Mutations in a minibinder modelled against a DUF493 domain-containing protein

The starting design is a helical minibinder of 76 residues, modelled with its first two helices and their connecting loop against a DUF493 domain-containing protein from the FCB group of bacteria. All structures and effects described here come from computational prediction, and none has been confirmed by experiment.

Target sequence: MQLDPNSTKDFFMIEGPSEIEYPCLWNFKIIGREEEHMRRAIAKIVGNSDYTLTFSNQSRHGKYRSLNLDMVVLDESHRLNIYEALRHHRSIQIVL

Starting design: KSLFELQFEALKKALEIMKLLRESMVVEKGINVVDSWIKRAEEKRNEEFFKKFKKLKKEYEKLLEEVEKEEAAKAQ

The predicted pose of the binder on its target:
Amino acid sequence: MQLDPNSTKDFFMIEGPSEIEYPCLWNFKIIGREEEHMRRAIAKIVGNSDYTLTFSNQSRHGKYRSLNLDMVVLDESHRLNIYEALRHHRSIQIVL
Amino acid sequence: KSLFELQFEALKKALEIMKLLRESMVVEKGINVVDSWIKRAEEKRNEEFFKKFKKLKKEYEKLLEEVEKEEAAKAQ
């Protein structure tokens, strides 16, 4: 099944400190066009993990908005798995 | 298309979205990503993309300065 070709799906490099001690609270900055769709996507991807999802900012004409996803990440694999799932979702344009 | 080219194009597209969003913390995170690709280009001795990513970093930094001033003015 083909997904949105205008995605920034190849934007995948997250620079993090090499000395991350897990588990820890991690912030993902999530940017997309439709907040409700983004929230549903995030809930599905994060599943039963405890998380907080808060509105952060919206572009002047309302085309884009950002959300803060704050969640406990258990190890590097968990963090990267969440990152990969988020960035590949059609409702999400950028994950930082 | 090389990995460098794909990432450069992705970071240019991301910059355009960040110009609309106007959120300094997002731009700062973007700068960190560009920096990692500058380092990777240097490690691989790719002069073309080293120069391209450094130039793109300057565009991100210009946007950060603009957005930080806007945010400071709104906090007044």
């Amino acid at each position: 099944m083909q997904l949105d070709p205008n995605s920034t799906k190849d934007f995948f490099m997250i620079e993090g400190p090499s000395e991350i001690e897990y588990p820890c609270l991690w912030n993902f900055k999530i940017i997309g066009r439709e907040e409700e769709h983004m929230r549903r996507a995030i809930a599905k991807i994060v599943g039963n993990s405890d998380y907080t999802l808060t509105f952060s900012n919206q572009s002047r004409h309302g085309k884009y908005r950002s959300l803060n996803l704050d969640m406990v990440v258990l190890d590097e694999s968990h963090r990267l798995n969440i990152y990969e799932a988020l960035r590949h979702h059609r409702s999400i344009q950028i994950v930082l | 298309k090389s990995l460098f080219e794909l990432q450069f194009e992705a970071l240019k597209k991301a910059l355009e979205i960040m110009k609309l969003l106007r959120e300094s913390m997002v731009v700062e995170k973007g700068i960190n990503v560009v920096d990692s690709w500058i380092k990777r280009a240097e490690e691989k001795r790719n002069e073309e993309f080293f120069k391209k990513f450094k130039k793109l970093k300057k565009e991100y930094e210009k946007l950060l300065e603009e957005v930080e001033k806007e945010e400071a003015a709104k906090a007044q």

Helix 1 runs from target loop residues Phe11 and Phe12 toward target Tyr64 and strand residues including Ile31 and Ile94. The connecting loop meets target Ser56, Asn57 and Ser66, and helix 2 returns past target Lys29, Leu96 and Met13. Each round mutates the parent, meaning the best design so far. Residues belong to the binder unless marked as the target's.

Round 1. The mutations are p.Leu20Glu + p.Met25Asp. Leu20, in helix 1, rests against target Tyr64, while Met25, in helix 2, has no lasting contact with the target. The pair is favored by the calculation and becomes the parent. Glu20 still lies against target Tyr64, which Leu21 now also reaches, and Asp25 forms a salt bridge with target Lys29. The added charge pair is a plausible source of the gain, although neither mutation is tested alone.

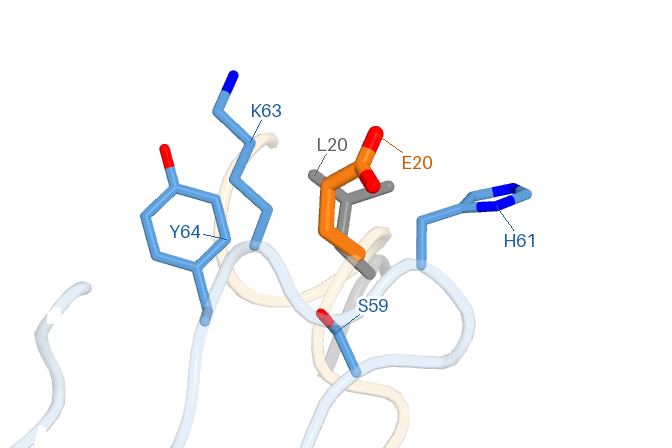
Position 20 in p.Leu20Glu beside target Ser59, His61, Lys63 and Tyr64, with the old side chain gray, the new one orange and target residues blue. The close-ups each come from a single predicted structure, whose polar contacts are dashed; some don't hold up in repeat predictions, and the text doesn't count them.

Round 2. In p.Leu21Lys + p.Lys39Gln, the helix 1 leucine being replaced nestles among target Ile31, Asn57, Gln58, Tyr64, Arg65 and Ser66, with a backbone hydrogen bond to target Asn57. Lys39, in helix 2, pairs with target Glu15. Predicted binding is much weaker. The binder adopts another pose, in which Lys21 hydrogen-bonds to target Gln93 and Gln39 has no steady partner. Burying a charge in the leucine's site is probably costly, and the lost salt bridge may add to the penalty.

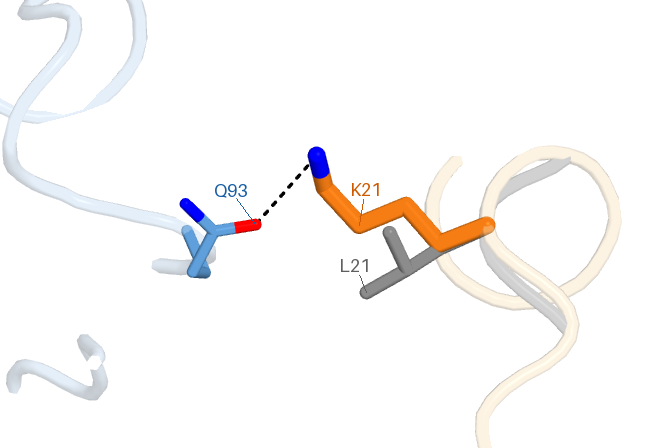
The p.Leu21Lys site and target Gln93, with the old binder superposed on the new pose.

Round 3. The combination p.Glu20Asp + p.Asp25Glu shortens the acid lying on target Tyr64 and lengthens the one paired with target Lys29. It is predicted to be harmless but brings no gain, so the parent stays. Both acids keep their partners, while Leu21 loses target Tyr64 and Arg40 meets target Met13. The salt bridge apparently accommodates either length of acid.

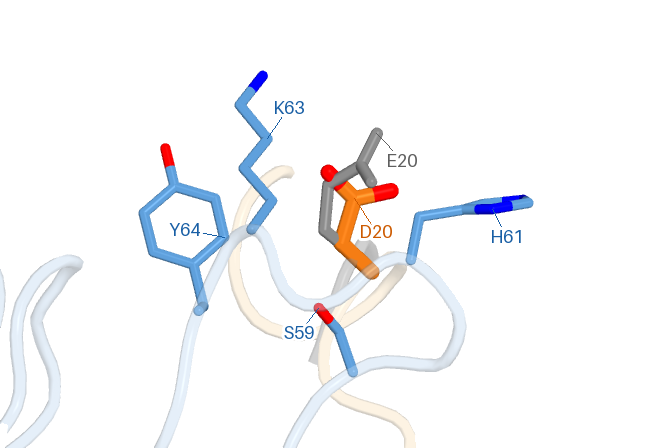
Close-up of p.Glu20Asp with target Ser59, His61, Lys63 and Tyr64.

Round 4. The mutations p.Gly30Met + p.Glu61Gln alter a helix 2 glycine that grazes target Leu96 and a helix 3 glutamate with no steady target contact. The variant scores level with the parent and is not kept. Met30 reaches target Phe11 and Leu96, and Gln61 remains unengaged. The new packing may be offset by losses nearby: Leu21 leaves target Gln58, Val26 leaves target Ile31, and binder Lys29 loses its hydrogen bond to target Asn27.

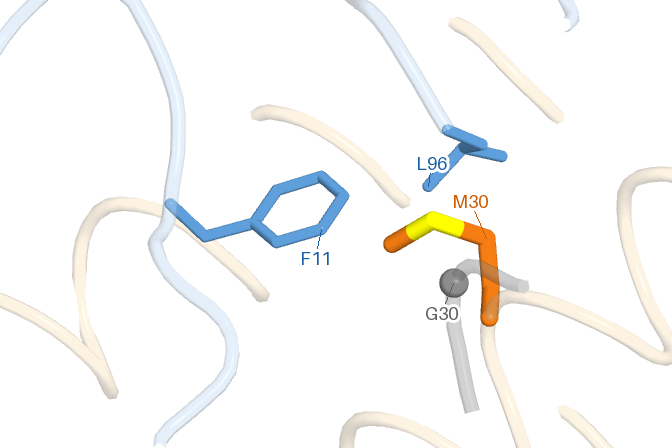
Close-up of p.Gly30Met with target Phe11 and Leu96.

Round 5. The pair p.Glu23Ile + p.Arg40Ile replaces a loop glutamate that forms a salt bridge with target Lys29, hydrogen-bonds to target Ser56 and Ser66, and touches target Asn57. Arg40, in helix 2, has no consistent partner. The change is predicted to destabilize the complex greatly. In a shifted pose, Ile23 lies along target Asn57, Gln58 and Ser59, Ile40 meets target Gly16 and Pro17, and Leu21 loses its backbone hydrogen bond. A hydrocarbon side chain cannot replace the carboxylate's polar network, which likely explains much of the loss.

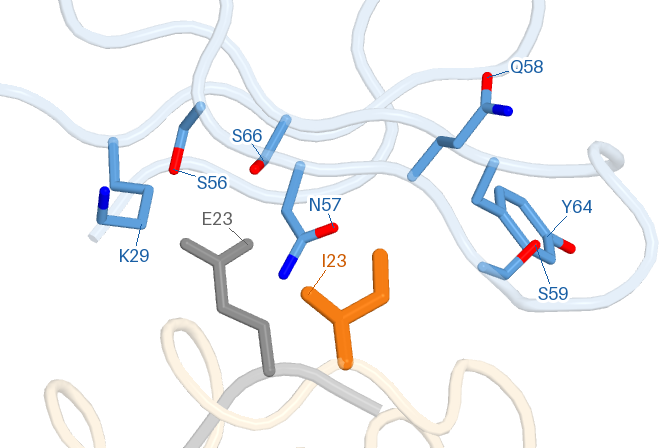
The p.Glu23Ile site among target Lys29, Ser56, Asn57, Gln58, Ser59, Tyr64 and Ser66.

Round 6. Both mutations in p.Ala10Gly + p.Glu20Ile fall in helix 1, where Ala10 touches target Phe12 and Glu20 lies on target Tyr64. Predicted binding is stronger, and this variant becomes the parent, with Asp25 retained. Gly10 makes no steady contact, Ile20 stays on the tyrosine, and Leu21 loses target Ser66. Isoleucine may suit the aromatic ring better than a charged side chain does, but its effect cannot be separated from that of the glycine.

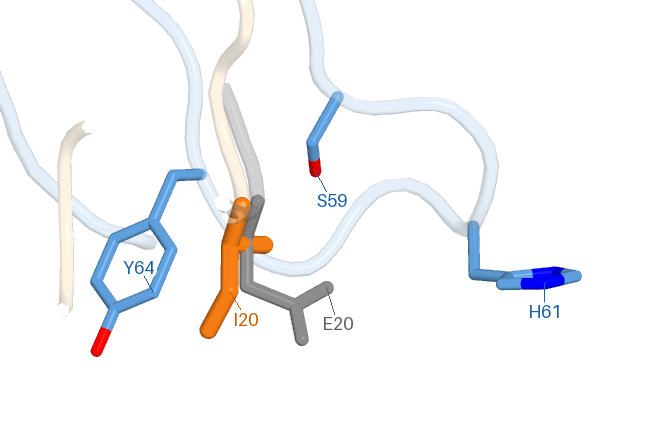
Close-up of p.Glu20Ile with target Ser59, His61 and Tyr64.

Round 7. The variant p.Gln7Ile + p.Leu21Asn changes a helix 1 glutamine that brushes target Phe12, and the leucine now seated among target Ile31, Gln58, Tyr64 and Arg65. It scores far below the parent. The binder docks differently, with Asn21 hydrogen-bonded to target Tyr64 and Ile7 just reaching target Trp26 and Arg79. A polar amide seems a poor substitute in the leucine's site, though Ile7 may share responsibility.

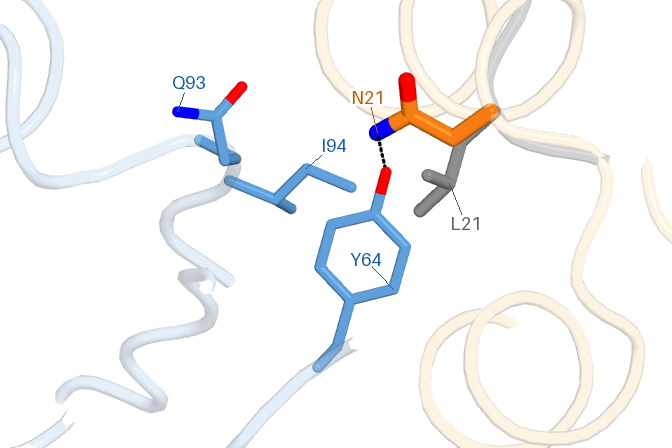
The p.Leu21Asn site with target Tyr64, Gln93 and Ile94, the old binder being superposed on the new pose.

Round 8. In p.Leu21Glu + p.Glu23Ala, the leucine against target Ile31 and Tyr64 changes together with the glutamate bonded to target Lys29, Ser56 and Ser66. The calculation strongly disfavors the pair. No reliable placement of the binder emerges, so new contacts cannot be assigned. Introducing charge at a packed position while deleting the neighboring polar network presumably removes too much of the interface.

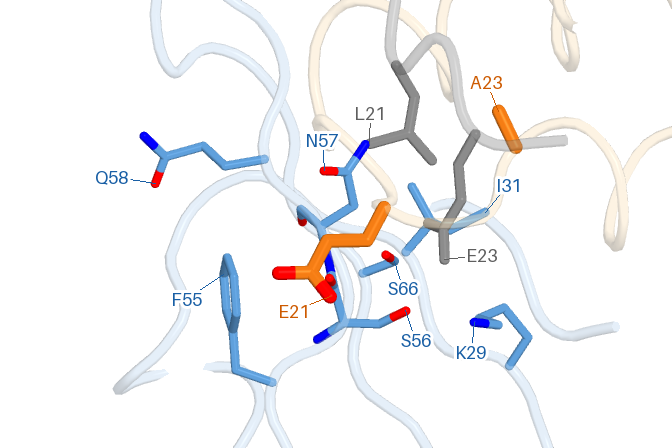
The p.Leu21Glu + p.Glu23Ala variant superposed on the parent's pose, with target Lys29, Ile31, Phe55, Ser56, Asn57, Gln58 and Ser66.

Round 9. The mutations p.Leu11Lys + p.Met18Val concern helix 1, where Leu11 has no regular target contact and Met18 only skims target Leu96. They are predicted to be very harmful. The binder's position becomes uncertain, which such sparse contacts do not explain. These nonpolar residues might support the binder's own fold.

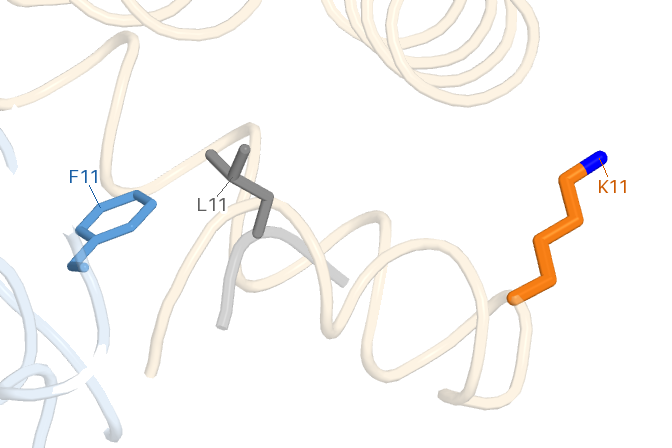
The p.Leu11Lys site and target Phe11, with the variant superposed on the parent's pose.

Round 10. With p.Met18Ala + p.Arg40Leu, the side chains replaced have only marginal contacts, with target Leu96 and Glu15 respectively. Predicted binding is weaker. Neither new residue engages the target steadily. Methionine's bulk may help pack the binder, or arginine's charge may complement target Glu15, but the contacts settle neither possibility.

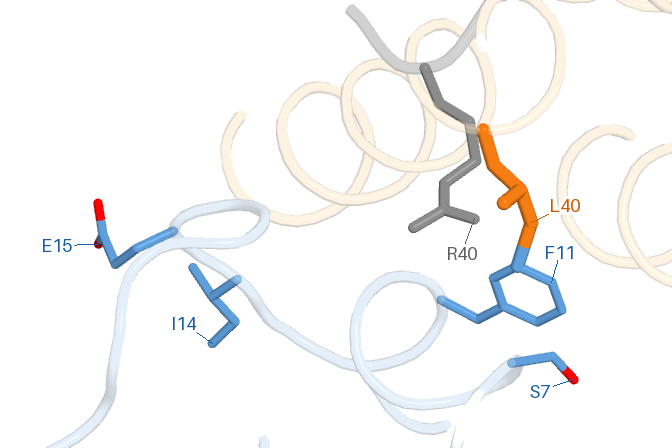
Close-up of p.Arg40Leu with target Ser7, Phe11, Ile14 and Glu15.

Round 11. The pair p.Leu21Ala + p.Arg40Phe trims the leucine that contacts target Ile31, Gln58, Tyr64 and Arg65, and replaces the arginine near target Glu15. The calculation neither favors nor disfavors it, and the parent is retained. The pose is different, with Ala21 on target Tyr64 and Phe40 on target Ile20. This alternative arrangement may compensate for lost packing, so the result does not show that alanine suffices in the original pose.

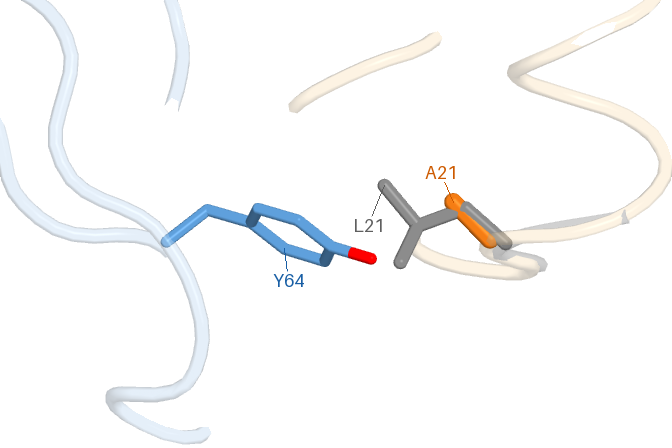
The p.Leu21Ala site and target Tyr64, with the old binder superposed on the new pose.

Round 12. In p.Leu3Arg + p.Arg40Tyr, the leucine near the start of helix 1 has no persistent target contact, and Arg40 lightly touches target Glu15. The variant scores below the parent. Arg3 lies against target Asp10 without a steady salt bridge, and Tyr40 finds no partner. The new contact may be too peripheral to make up for the residues removed.

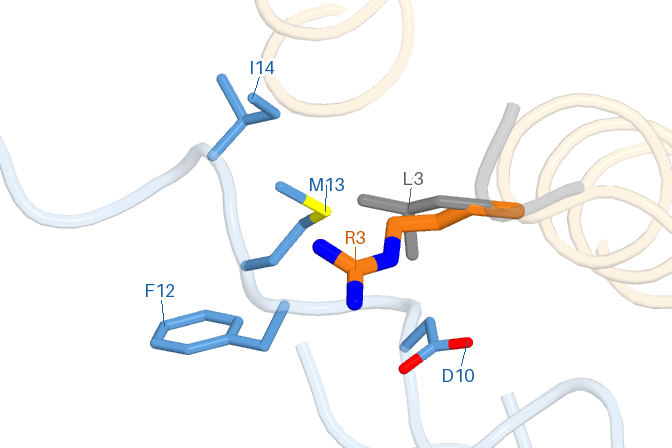
Close-up of p.Leu3Arg with target Asp10, Phe12, Met13 and Ile14.

Round 13. The mutations p.Gln7Ile + p.Ala14Ser affect the glutamine grazing target Phe12 and a helix 1 alanine set against target Ile94. A large destabilization of the complex is predicted. Ile7 has no lasting contact, and Ser14 keeps only a faint one with target Ile94. A hydroxyl probably suits that nonpolar surface poorly. However, Ile7 also accompanies the large loss in round 7, so serine cannot be singled out.

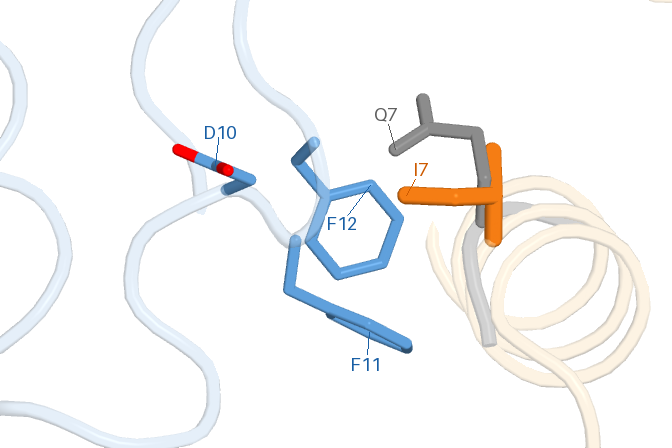
Close-up of p.Gln7Ile with target Asp10, Phe11 and Phe12.

Round 14. The combination p.Ile20Val + p.Asp25Tyr shortens the side chain on target Tyr64 and replaces the acid paired with target Lys29. Predicted binding becomes far weaker. Val20 and Tyr25 touch the same partners, but the salt bridge is gone and the pose shifts. Leu21 loses its backbone hydrogen bond, and binder Lys29 separates from target Lys29. Removing the charge is a likely cause, consistent with round 1, although valine may contribute.

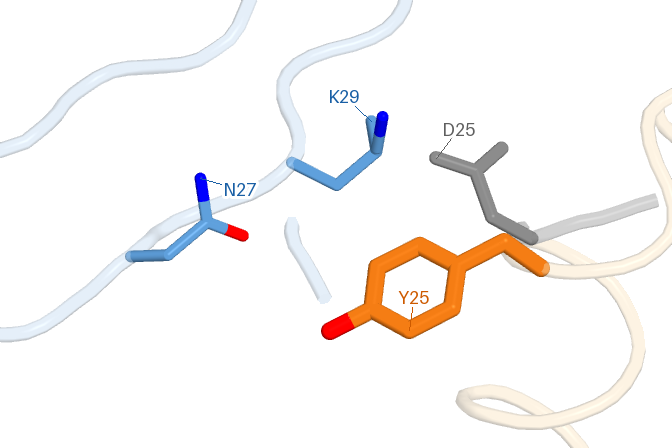
Close-up of p.Asp25Tyr with target Asn27 and Lys29.

Round 15. In p.Gln7Ala + p.Ile20Glu, the glutamine at the edge of target Phe12 is truncated, and the residue on target Tyr64 reverts to glutamate. The pair is predicted to be harmful. Ala7 makes no steady contact and Glu20 stays on the tyrosine, while Leu21 regains target Ser66 and Val33 meets target Phe12. Together with round 6, this suggests a preference for isoleucine over glutamate, though each comparison includes a second mutation.

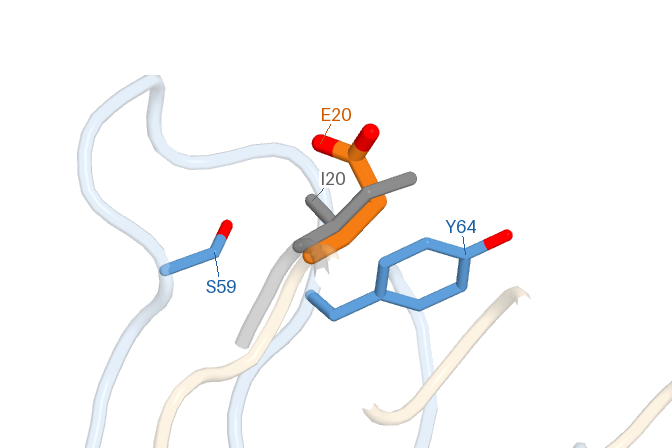
Close-up of p.Ile20Glu with target Ser59 and Tyr64.

Round 16. The variant p.Leu3Ile + p.Glu23Asp alters the unengaged Leu3 and shortens the loop acid bonded to target Lys29, Ser56 and Ser66. It is disfavored by the calculation. Ile3 brushes target Leu3, and Asp23 keeps the serine hydrogen bonds but loses the salt bridge. Ala14 also leaves target Ile94, while Arg22 and binder Lys29 gain hydrogen bonds involving the backbone. Glutamate's extra methylene seems necessary to reach the lysine and serines together.

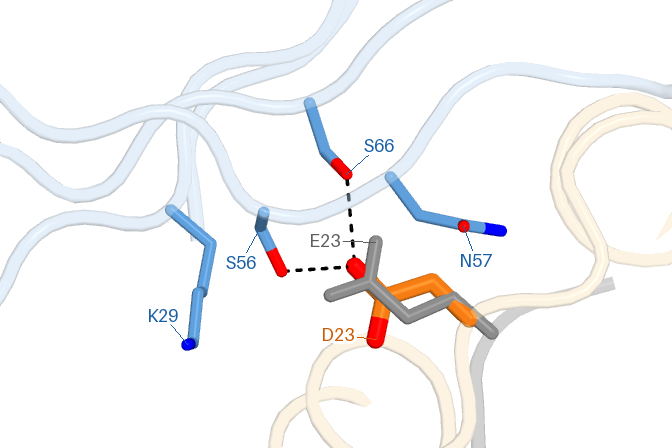
Close-up of p.Glu23Asp with target Lys29, Ser56, Asn57 and Ser66.

Round 17. The mutations p.Leu6Phe + p.Arg40Tyr replace a helix 1 leucine that skims target Leu3 and the arginine near target Glu15. The result scores below the parent. Phe6 spreads over target Leu3, Pro5 and Asp10, and Ala14 gains target Met13, while Tyr40 is again unengaged. The added contacts do not account for the decline; Tyr40, shared with round 12, may be responsible.

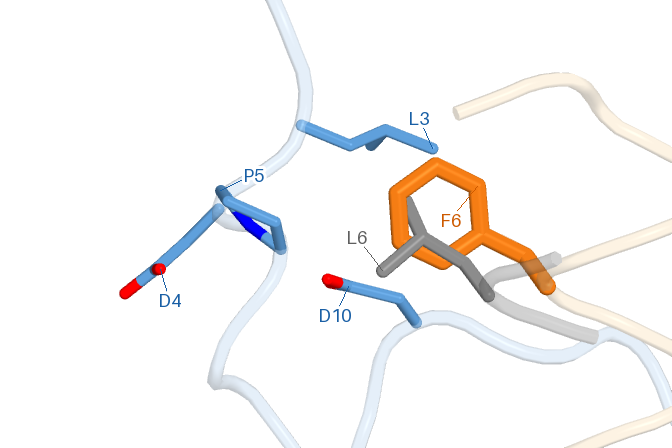
Close-up of p.Leu6Phe with target Leu3, Asp4, Pro5 and Asp10.

The best design is the round 6 variant, which carries p.Ala10Gly + p.Leu20Ile + p.Met25Asp relative to the start. It scores far above the starting design, and its interface is predicted with confidence.

Final design: KSLFELQFEGLKKALEIMKILRESDVVEKGINVVDSWIKRAEEKRNEEFFKKFKKLKKEYEKLLEEVEKEEAAKAQ

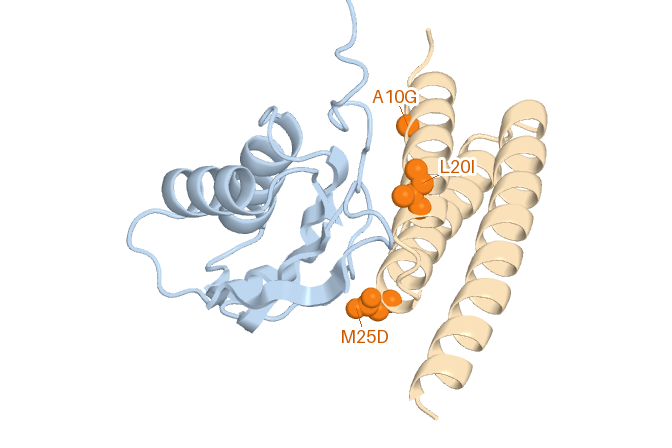
The final complex, with the target pale blue, the binder pale orange and side chains that differ from the start shown as orange spheres.

The predictions favor a binder that combines nonpolar packing with acidic partners for target Lys29. In helix 1, Ala14 and Ile17 cover target Ile94, while Ile17, Ile20 and Leu21 gather around target Tyr64. Leu21 also reaches target Ile31 and bonds through its backbone to target Asn57. Glutamate suits position 23, where it links target Lys29, Ser56 and Ser66, and either acid appears to serve at position 25. Val26, Lys29, Val33 and Trp37 complete the helix 2 contacts, although their individual importance is untested.

Because every mutation is tried with another, the cautions are inferences. The predictions argue against polar or charged residues at position 21, a shorter or uncharged side chain at 23, and loss of the acid at 25. They also favor leaving Gln7, Leu11, Ala14, Met18 and, in this pose, Arg40 in place. Extra contacts with the target's N-terminal region bring no predicted gain in the combinations tried.